# Redesigning a nanobody against the chaperone NapD

The target is NapD, a chaperone from Gammaproteobacteria: MTEILHIASFIVRHREPGASALDDFLTGAPQMQCVARADGRSIVLCEGESETELMQAIDALQALQGVLGVSLVYHHAEPRDELLQEIEP

The starting binder is a nanobody of 118 residues: QVQLVETGGGLVQPGGSLKLSCAASGSKLKWILFGWYRQAPGKQRELVATMIIGGEVLSEDSVKGRFTISRDNAKNTVYLQMNSLKPEDTAVYYCNAVRLSGGLKRYWGQGTQVTVSS

Modelled complex:
Amino acid sequence: MTEILHIASFIVRHREPGASALDDFLTGAPQMQCVARADGRSIVLCEGESETELMQAIDALQALQGVLGVSLVYHHAEPRDELLQEIEP
Amino acid sequence: QVQLVETGGGLVQPGGSLKLSCAASGSKLKWILFGWYRQAPGKQRELVATMIIGGEVLSEDSVKGRFTISRDNAKNTVYLQMNSLKPEDTAVYYCNAVRLSGGLKRYWGQGTQVTVSS
């Protein structure tokens, strides 16, 4: 059952060629987005339906050419309805 | 509608300081990331500093030790304290924010001009 939405932030440390590999990978991974990059590090936000999906994402990022490491720096899991709640006009 | 409004830009002498503010209006949804970018004439927009939820900060080498990003959660406002300003810091500074609202959404402000000149 996938009633819980997981939101995670990864810091991807990489050499400069690793930035291109990361960008190419993210083109095919719509649940992940690079939201900031500086100083050989990229912040990647990831949505998943399970911790398993988040772990698979970490493994995939770590396997990219030019990536030196991936750190999980934020993880939050909530029922989907609570994360998407917004006051309509 | 979500809007980001920058203030605090202006003209300052080399060695001076400025504090930029960016206020988020609209929904009080949790912001995943707040940050500052800048664009000098004839150059591409570049990241200056950003703070993600959880407190981690990324910044460019050229501003480390001189610029400090901070936030006031009660006011949905992020700040950029800029010290020891140099002529090469002259640019339009843009506030940027990312939040979760049916997916990840990125917002930009209108920009505020910072000019460092004698």
């Amino acid at each position: 059952m996938t009633e819980i939405l997981h939101i995670a932030s990864f810091i991807v440390r990489h050499r400069e060629p690793g930035a291109s590999a990361l960008d190419d990978f993210l083109t095919g991974a719509p649940q992940m987005q690079c939201v900031a990059r500086a100083d050989g590090r990229s912040i990647v936000l990831c949505e998943g339906e399970s911790e398993t999906e988040l772990m698979q994402a970490i493994d995939a990022l770590q396997a990219l050419q030019g990536v030196l490491g991936v750190s999980l720096v934020y993880h939050h899991a909530e029922p989907r309805d609570e994360l998407l709640q917004e006051i309509e006009p | 509608q979500v809007q980001l409004v920058e203030t605090g830009g202006g003209l300052v002498q080399p060695g001076g300081s400025l504090k930029l503010s960016c206020a988020a209006s609209g929904s009080k949804l949790k912001w995943i990331l707040f940050g500052w970018y800048r664009q000098a004439p004839g150059k591409q927009r570049e990241l200056v500093a950003t703070m993600i939820i959880g407190g981690e900060v990324l910044s460019e080498d050229s501003v480390k030790g001189r610029f400090t990003i901070s936030r006031d959660n009660a006011k949905n406002t992020v700040y950029l304290q800029m010290n020891s300003l140099k002529p090469e810091d002259t640019a339009v500074y843009y506030c940027n924010a990312v939040r979760l609202s049916g997916g990840l959404k990125r917002y930009w402000g209108q920009g505020t001009q910072v000019t460092v000149s004698s």

The site spans a set of target strands, where hydrophobic Ile7, Ile11, Val35, Ile43, Leu45 and Tyr74 lie among polar residues such as Gln33, Arg41 and Glu47. It continues into a short helix and an acidic tail that includes Glu86. The nanobody engages it with all three complementarity-determining regions (CDRs).

All structures and outcomes here are computed, and none has been measured. Each variant is built on and compared with the incumbent, the best design so far. Substitutions are always in the binder, and numbering is sequential along each chain rather than by an antibody scheme.

## Histidine in place of Gly103

Once this variant is considered, binding is expected to stay level with the incumbent. Like glycine, the CDR3 histidine only grazes target Glu47. The backbone of binder Leu104 gains a hydrogen bond to that glutamate, without evident benefit, and the starting design stays.

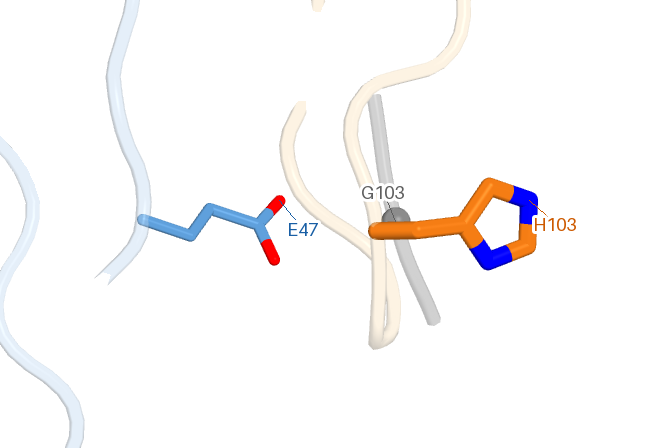
Histidine in place of Gly103 beside target Glu47, with the old residue gray, the new one orange and the target's residues blue. The close-ups each come from a single predicted structure, whose polar contacts are dashed; the text follows the consensus of the predictions, so the two can differ.

## Lysine in place of Leu33, tyrosine in place of Ile53, isoleucine in place of Leu104

The bottom line is poorer predicted binding, and the trio is dropped. The original side chains cover target Val35, Tyr74 and Gln33 with Leu45, respectively. The variant cannot be placed reliably on the target. A charge against hydrophobic Val35 is a plausible cause, but no substitution is isolated.

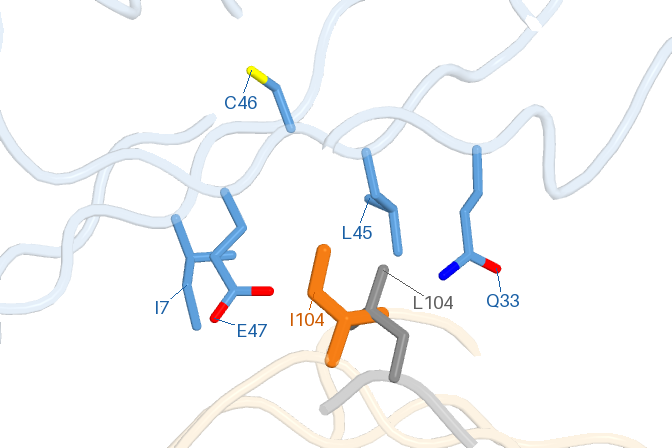
Isoleucine in place of Leu104, with target Ile7, Gln33, Leu45, Cys46 and Glu47.

## Phenylalanine in place of Lys30, serine in place of Gly103

For predicted binding, this pair is inconsequential and is not kept. Phe30 reaches from CDR1 to target Leu83, where lysine had no lasting contact, while Ser103 loses touch with the target. Binder Glu56 gains a salt bridge to target Arg41, but binder Arg106 leaves target Val35, so gains and losses may cancel.

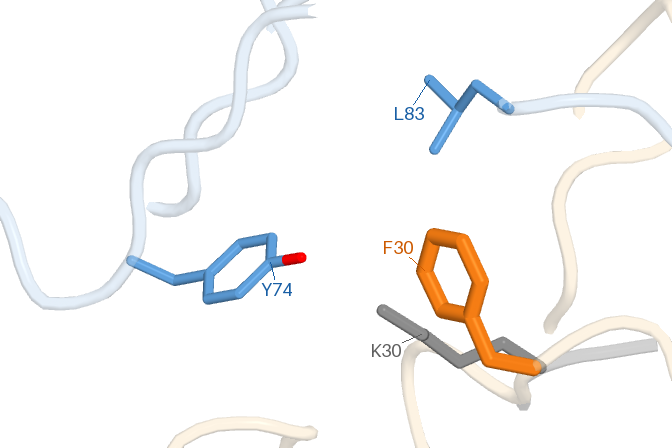
Phenylalanine in place of Lys30, with target Tyr74 and Leu83.

## Alanine in place of Ser27, phenylalanine in place of Val98

With these substitutions, the modelled complex seems just as tightly bound, and the incumbent stays. Ala27 only brushes target Glu86. In CDR3, Phe98 rests on target Val35 and Leu45, which valine scarcely reached. Binder Leu104 and Arg106 lose packing nearby, perhaps offsetting the ring's contribution.

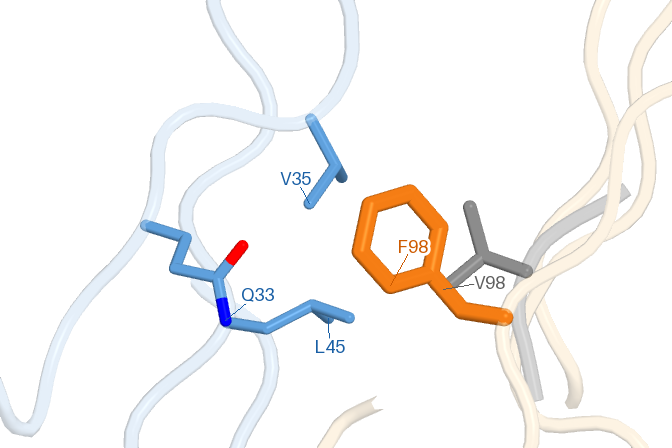
Phenylalanine in place of Val98, with target Gln33, Val35 and Leu45.

## Arginine in place of Leu29, glycine in place of Ser101

Binding is expected to increase, and this variant becomes the incumbent. Leu29 in CDR1 had no stable partner, whereas arginine forms a salt bridge with target Glu78 and lies against target Leu83. Its long, positively charged side chain suits this mixed acidic and hydrophobic surface. Gly101 gives up serine's hydrogen bond to target Glu86, and the binder shifts, so the credit cannot be divided cleanly.

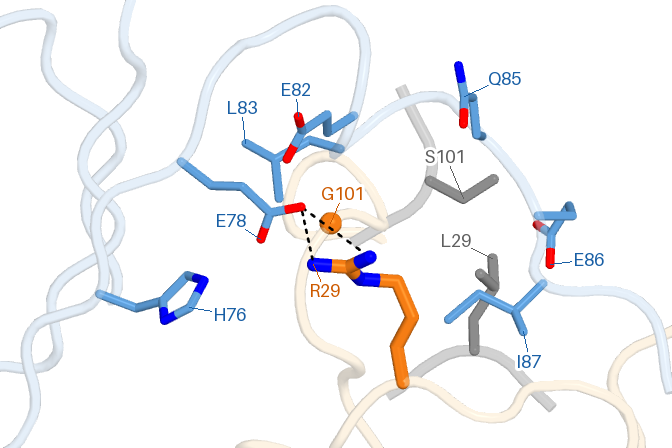
Arginine in place of Leu29 and glycine in place of Ser101, with target Glu78, Leu83, Glu86 and their neighbors.

## Serine in place of Gly26, valine in place of Ile52

The predicted result is unaffected binding, so neither is retained. Position 26 stays clear of the target. In CDR2, the shorter valine keeps target Ile43 but loses Val73, and binder Arg99 loses its salt bridge to target Glu86. New hydrogen bonds from binder Arg29 and Leu104 may compensate.

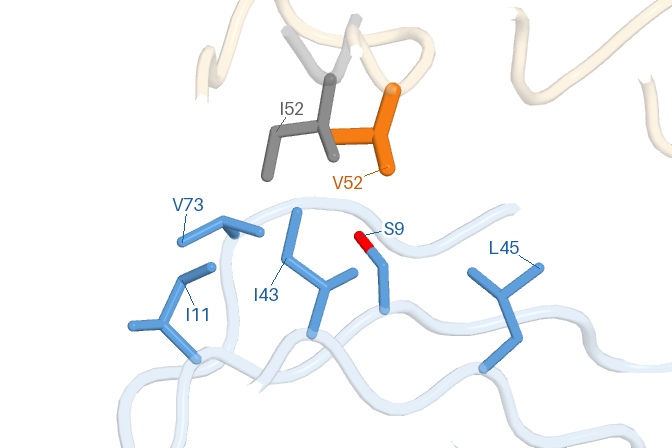
Valine in place of Ile52, with target Ser9, Ile11, Ile43, Leu45 and Val73.

## Glycine in place of Arg99, tyrosine in place of Gly101, glutamate in place of Gly103

For predicted binding, this set is harmful and is discarded. No dependable complex emerges, so explanations are tentative. The substitutions remove the salt bridge to target Glu86, add bulk near target Leu83 and put a negative charge near target Glu47.

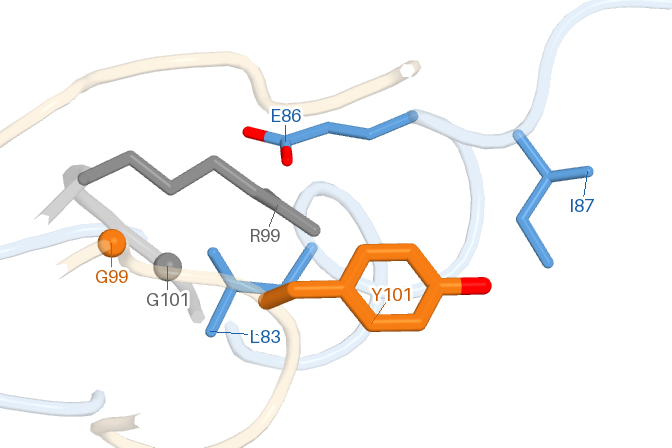
Tyrosine in place of Gly101 and glycine in place of Arg99, with target Leu83, Glu86 and Ile87.

## Glutamate in place of Val98

With glutamate, the modelled complex seems more tightly bound, making this the new incumbent. Valine rested on target Leu45, whereas glutamate hydrogen-bonds to target Gln33. Binder Ile32 now covers Leu45, and the backbone of binder Gly102 bonds to target Glu47. The gain may come from adding polar partners while the hydrophobic surface stays covered.

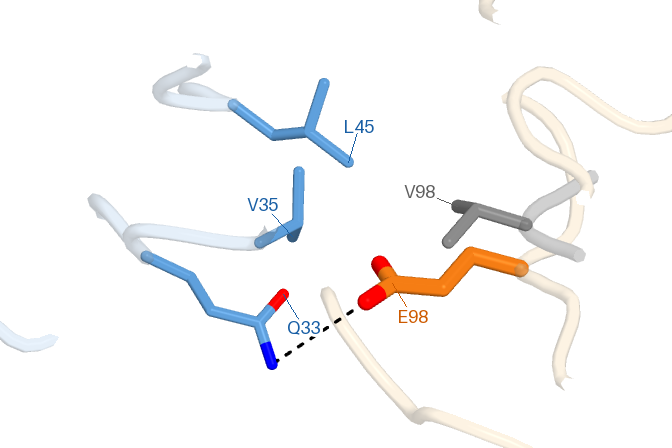
Glutamate in place of Val98, with target Gln33, Val35 and Leu45.

## Aspartate in place of Thr50, leucine in place of Ile53

Binding is expected to decrease, and the incumbent stands. Both CDR2 positions keep their partners, target Ala36 and Tyr74 respectively. A carboxylate against alanine may be costly to strip of water, and binder Lys64 now approaches the like-charged target Arg41. Leucine's different shape could also contribute.

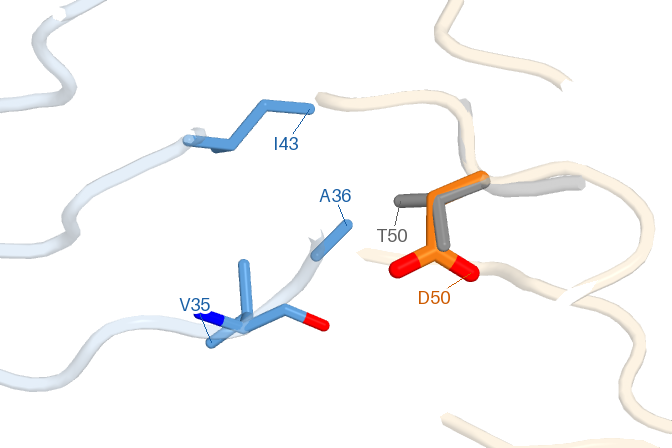
Aspartate in place of Thr50, with target Val35, Ala36 and Ile43.

## Glycine in place of Arg29, valine in place of Glu98

The bottom line is far poorer predicted binding, so both are rejected. Gly29 forfeits salt bridges to target Glu78 and Glu86 and packing against Leu83. Val98 trades the bond to target Gln33 for contact with Leu45. Because valine merely restores an earlier incumbent's residue, the size of the drop suggests that arginine matters too.

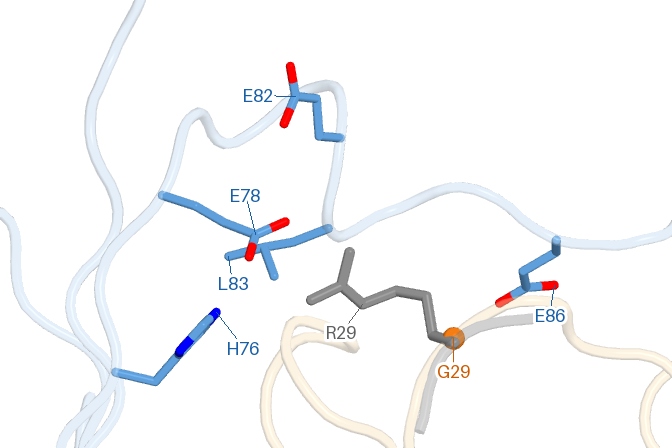
Glycine in place of Arg29, with target His76, Glu78, Glu82, Leu83 and Glu86.

## Asparagine in place of Ile32

For predicted binding, asparagine alone is harmful, and the incumbent is unchanged. Isoleucine in CDR1 lies against target Leu45 and Tyr74, while the polar amide only skims target Ile7, Ser9 and Leu45. The likely cost is hydrophobic packing that nothing replaces.

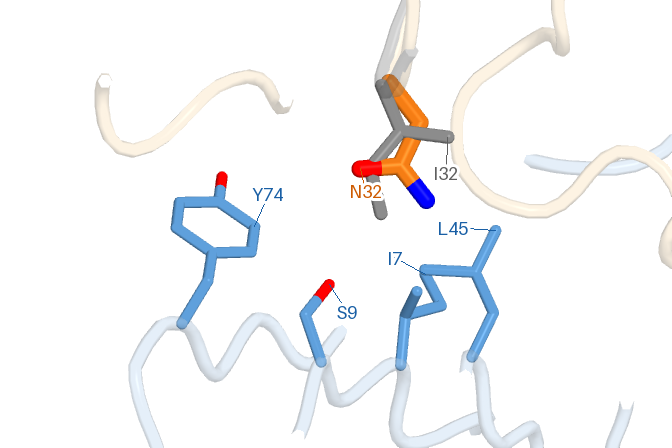
Asparagine in place of Ile32, with target Ile7, Ser9, Leu45 and Tyr74.

## Asparagine in place of Ile32, methionine in place of Phe34, alanine in place of Glu56

With all three, the modelled complex seems more tightly bound, and the variant takes over as incumbent. Asn32 again makes little contact, but binder Leu33 now covers target Leu45. In CDR2, Ala56 exchanges a salt bridge with target Arg41 for packing against Val73, and binder Ile52 reaches target Ile11. Met34, like phenylalanine, has no steady target partner. Since asparagine alone was unfavorable, the gain presumably depends on one or both of its companions.

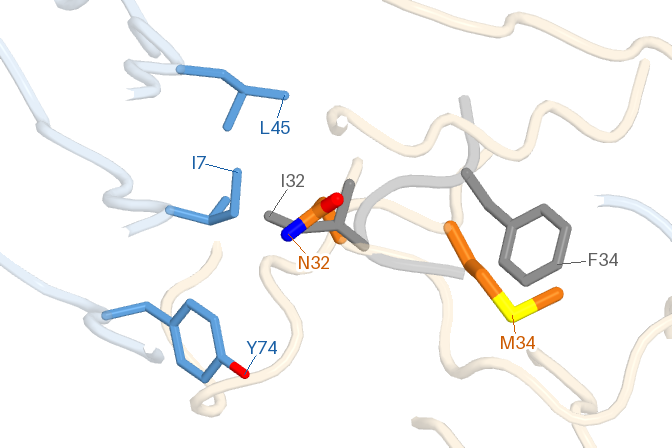
Asparagine in place of Ile32 and methionine in place of Phe34, with target Ile7, Leu45 and Tyr74.

## Phenylalanine in place of Ile53, lysine in place of Gly102

Binding is expected to stay level, and neither is adopted. Phe53 takes over isoleucine's contact with target Tyr74. Lys102 keeps the hydrogen bond to target Glu47, which uses the binder's backbone and so needs no particular side chain. Its charge finds no salt bridge.

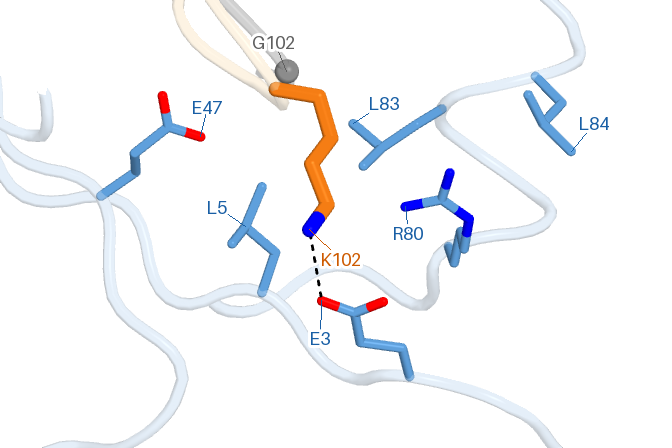
Lysine in place of Gly102, with target Glu47 and nearby Glu3, Leu5, Arg80, Leu83 and Leu84.

## Lysine in place of Asn32, tyrosine in place of Leu33, threonine in place of Gly102

The predicted result is poorer binding, so the incumbent remains. Lys32 gains a hydrogen bond to target Gln33 and contact with Leu45, but Tyr33 keeps only target Val35, and Thr102 loses the bond to target Glu47. The binder shifts and its Arg29 parts from target Glu78, losses that probably outweigh the gains.

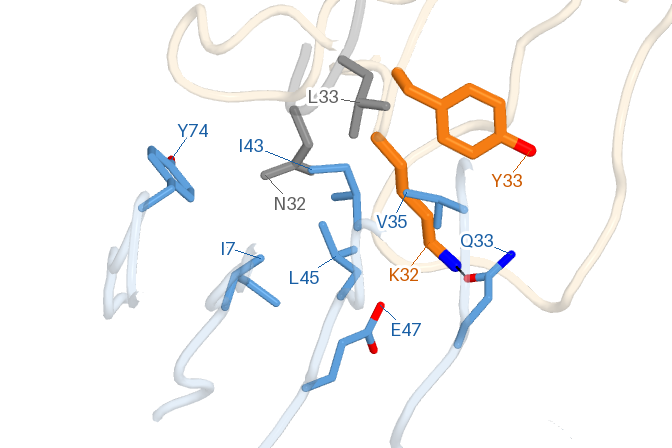
Tyrosine in place of Leu33 and lysine in place of Asn32, with target Gln33, Val35, Leu45 and their neighbors.

## Valine in place of Leu33

For predicted binding, valine is inconsequential, and leucine stays. The smaller side chain keeps target Val35 and swaps Leu45 for Ile43. This hydrophobic patch apparently accepts either aliphatic shape.

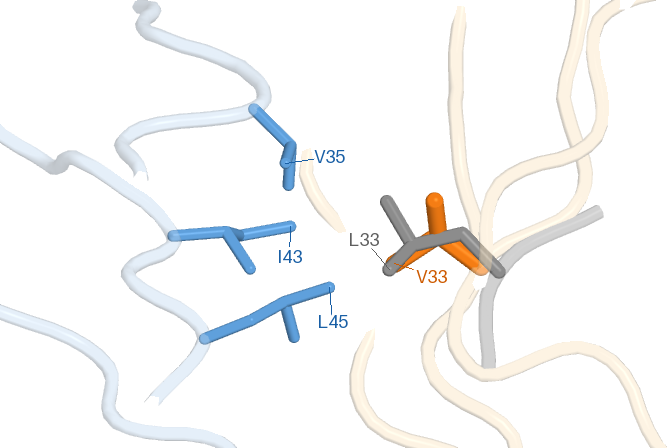
Valine in place of Leu33, with target Val35, Ile43 and Leu45.

## Glutamine in place of Arg29, aspartate in place of Leu58

With this pair, the modelled complex seems far more loosely bound, and both are dropped. No trustworthy placement is found. Glutamine cannot reproduce the salt bridge to target Glu78. Aspartate replaces a leucine that spans target Ala36, Arg37, Ala38, Arg41 and Ile43, and brings a like charge toward the region of target Asp39. Either could be responsible.

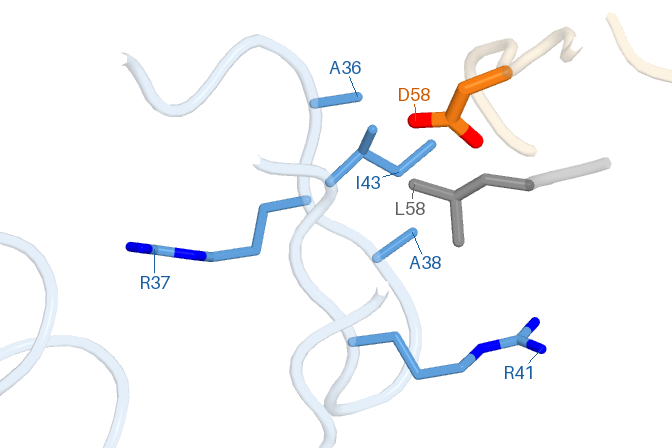
Aspartate in place of Leu58, with target Ala36, Arg37, Ala38, Arg41 and Ile43.

## Serine in place of Lys28, glutamine in place of Leu33, lysine in place of Gly101

Binding is expected to decrease sharply, and the variant is set aside. Ser28 loses lysine's contact with target Glu88. Gln33 of the binder scarcely meets target Val35 and abandons Leu45, while Lys101 reaches target Ile87 without forming a salt bridge. Binder Ile52 also leaves target Ser9 and Ile11. Weakened hydrophobic packing is a likely contributor.

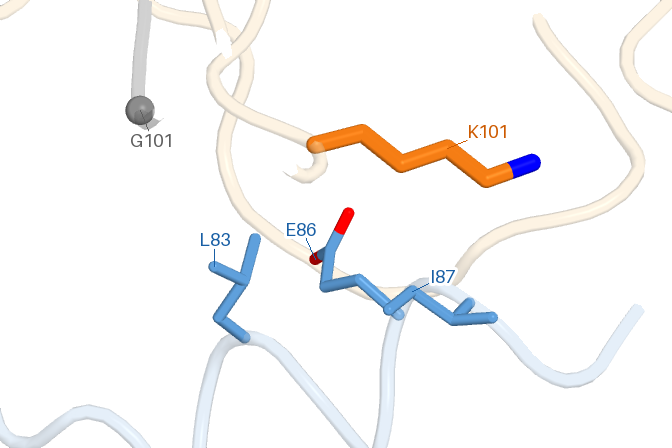
Lysine in place of Gly101, with the old binder laid onto the new pose and target Leu83, Glu86 and Ile87 drawn.

## Leucine in place of Ile53, lysine in place of Arg99

The bottom line is far poorer predicted binding, so neither is kept. Leu53 still meets target Tyr74, and Lys99 still pairs with target Glu86. Elsewhere, binder Leu33 loses target Leu45 and binder Ile52 loses target Ser9 and Ile11, although other contacts form. The contacts do not readily explain so large a drop.

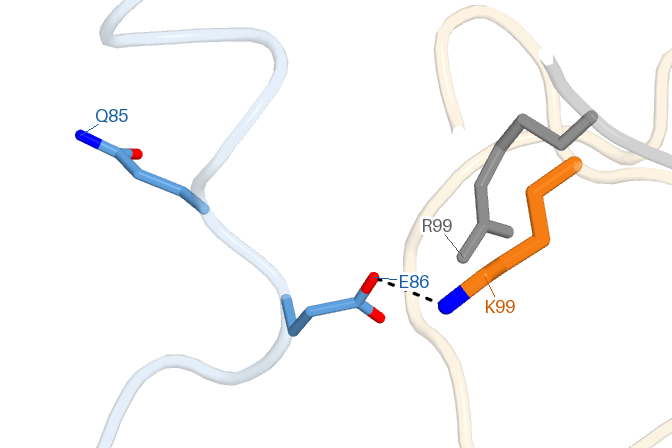
Lysine in place of Arg99, with target Gln85 and Glu86.

## The final design

The best design overall carries Arg29, Asn32, Met34, Ala56, Glu98 and Gly101: QVQLVETGGGLVQPGGSLKLSCAASGSKRKWNLMGWYRQAPGKQRELVATMIIGGAVLSEDSVKGRFTISRDNAKNTVYLQMNSLKPEDTAVYYCNAERLGGGLKRYWGQGTQVTVSS

It is predicted to bind far better than the starting nanobody, with moderate confidence in the modelled interface.

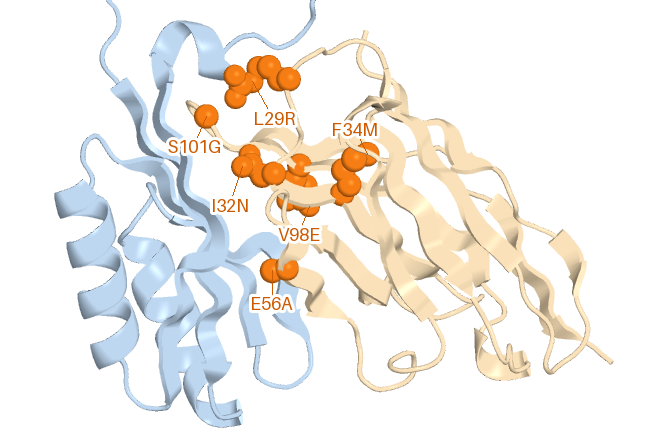
The final complex, with the target pale blue, the binder pale orange and side chains that differ from the start as orange spheres.

## What the target wants from a binder

At the target's acidic end, the predictions favor arginine at binder position 29, pairing with target Glu78 and lying against Leu83, and arginine at 99, facing target Glu86.

Across the strands, they favor hydrophobic side chains. Leucine or valine at binder position 33 covers target Val35, while binder Ile52, Ile53, Leu58, Leu100 and Leu104 cover the surface from target Ile7 to Tyr74. The backbone at binder position 102 supplies a hydrogen bond to target Glu47. Glutamate is preferred to valine at 98, although its bond to target Gln33 does not persist in the final model. Asn32 is favored only in the company of Met34 and Ala56.

The predictions discourage removing either arginine, placing polar or charged residues at 33, adding aspartate at 50 or 58, using leucine at 53 and enlarging Gly101. These cautions all come from combined substitutions, so none is established individually.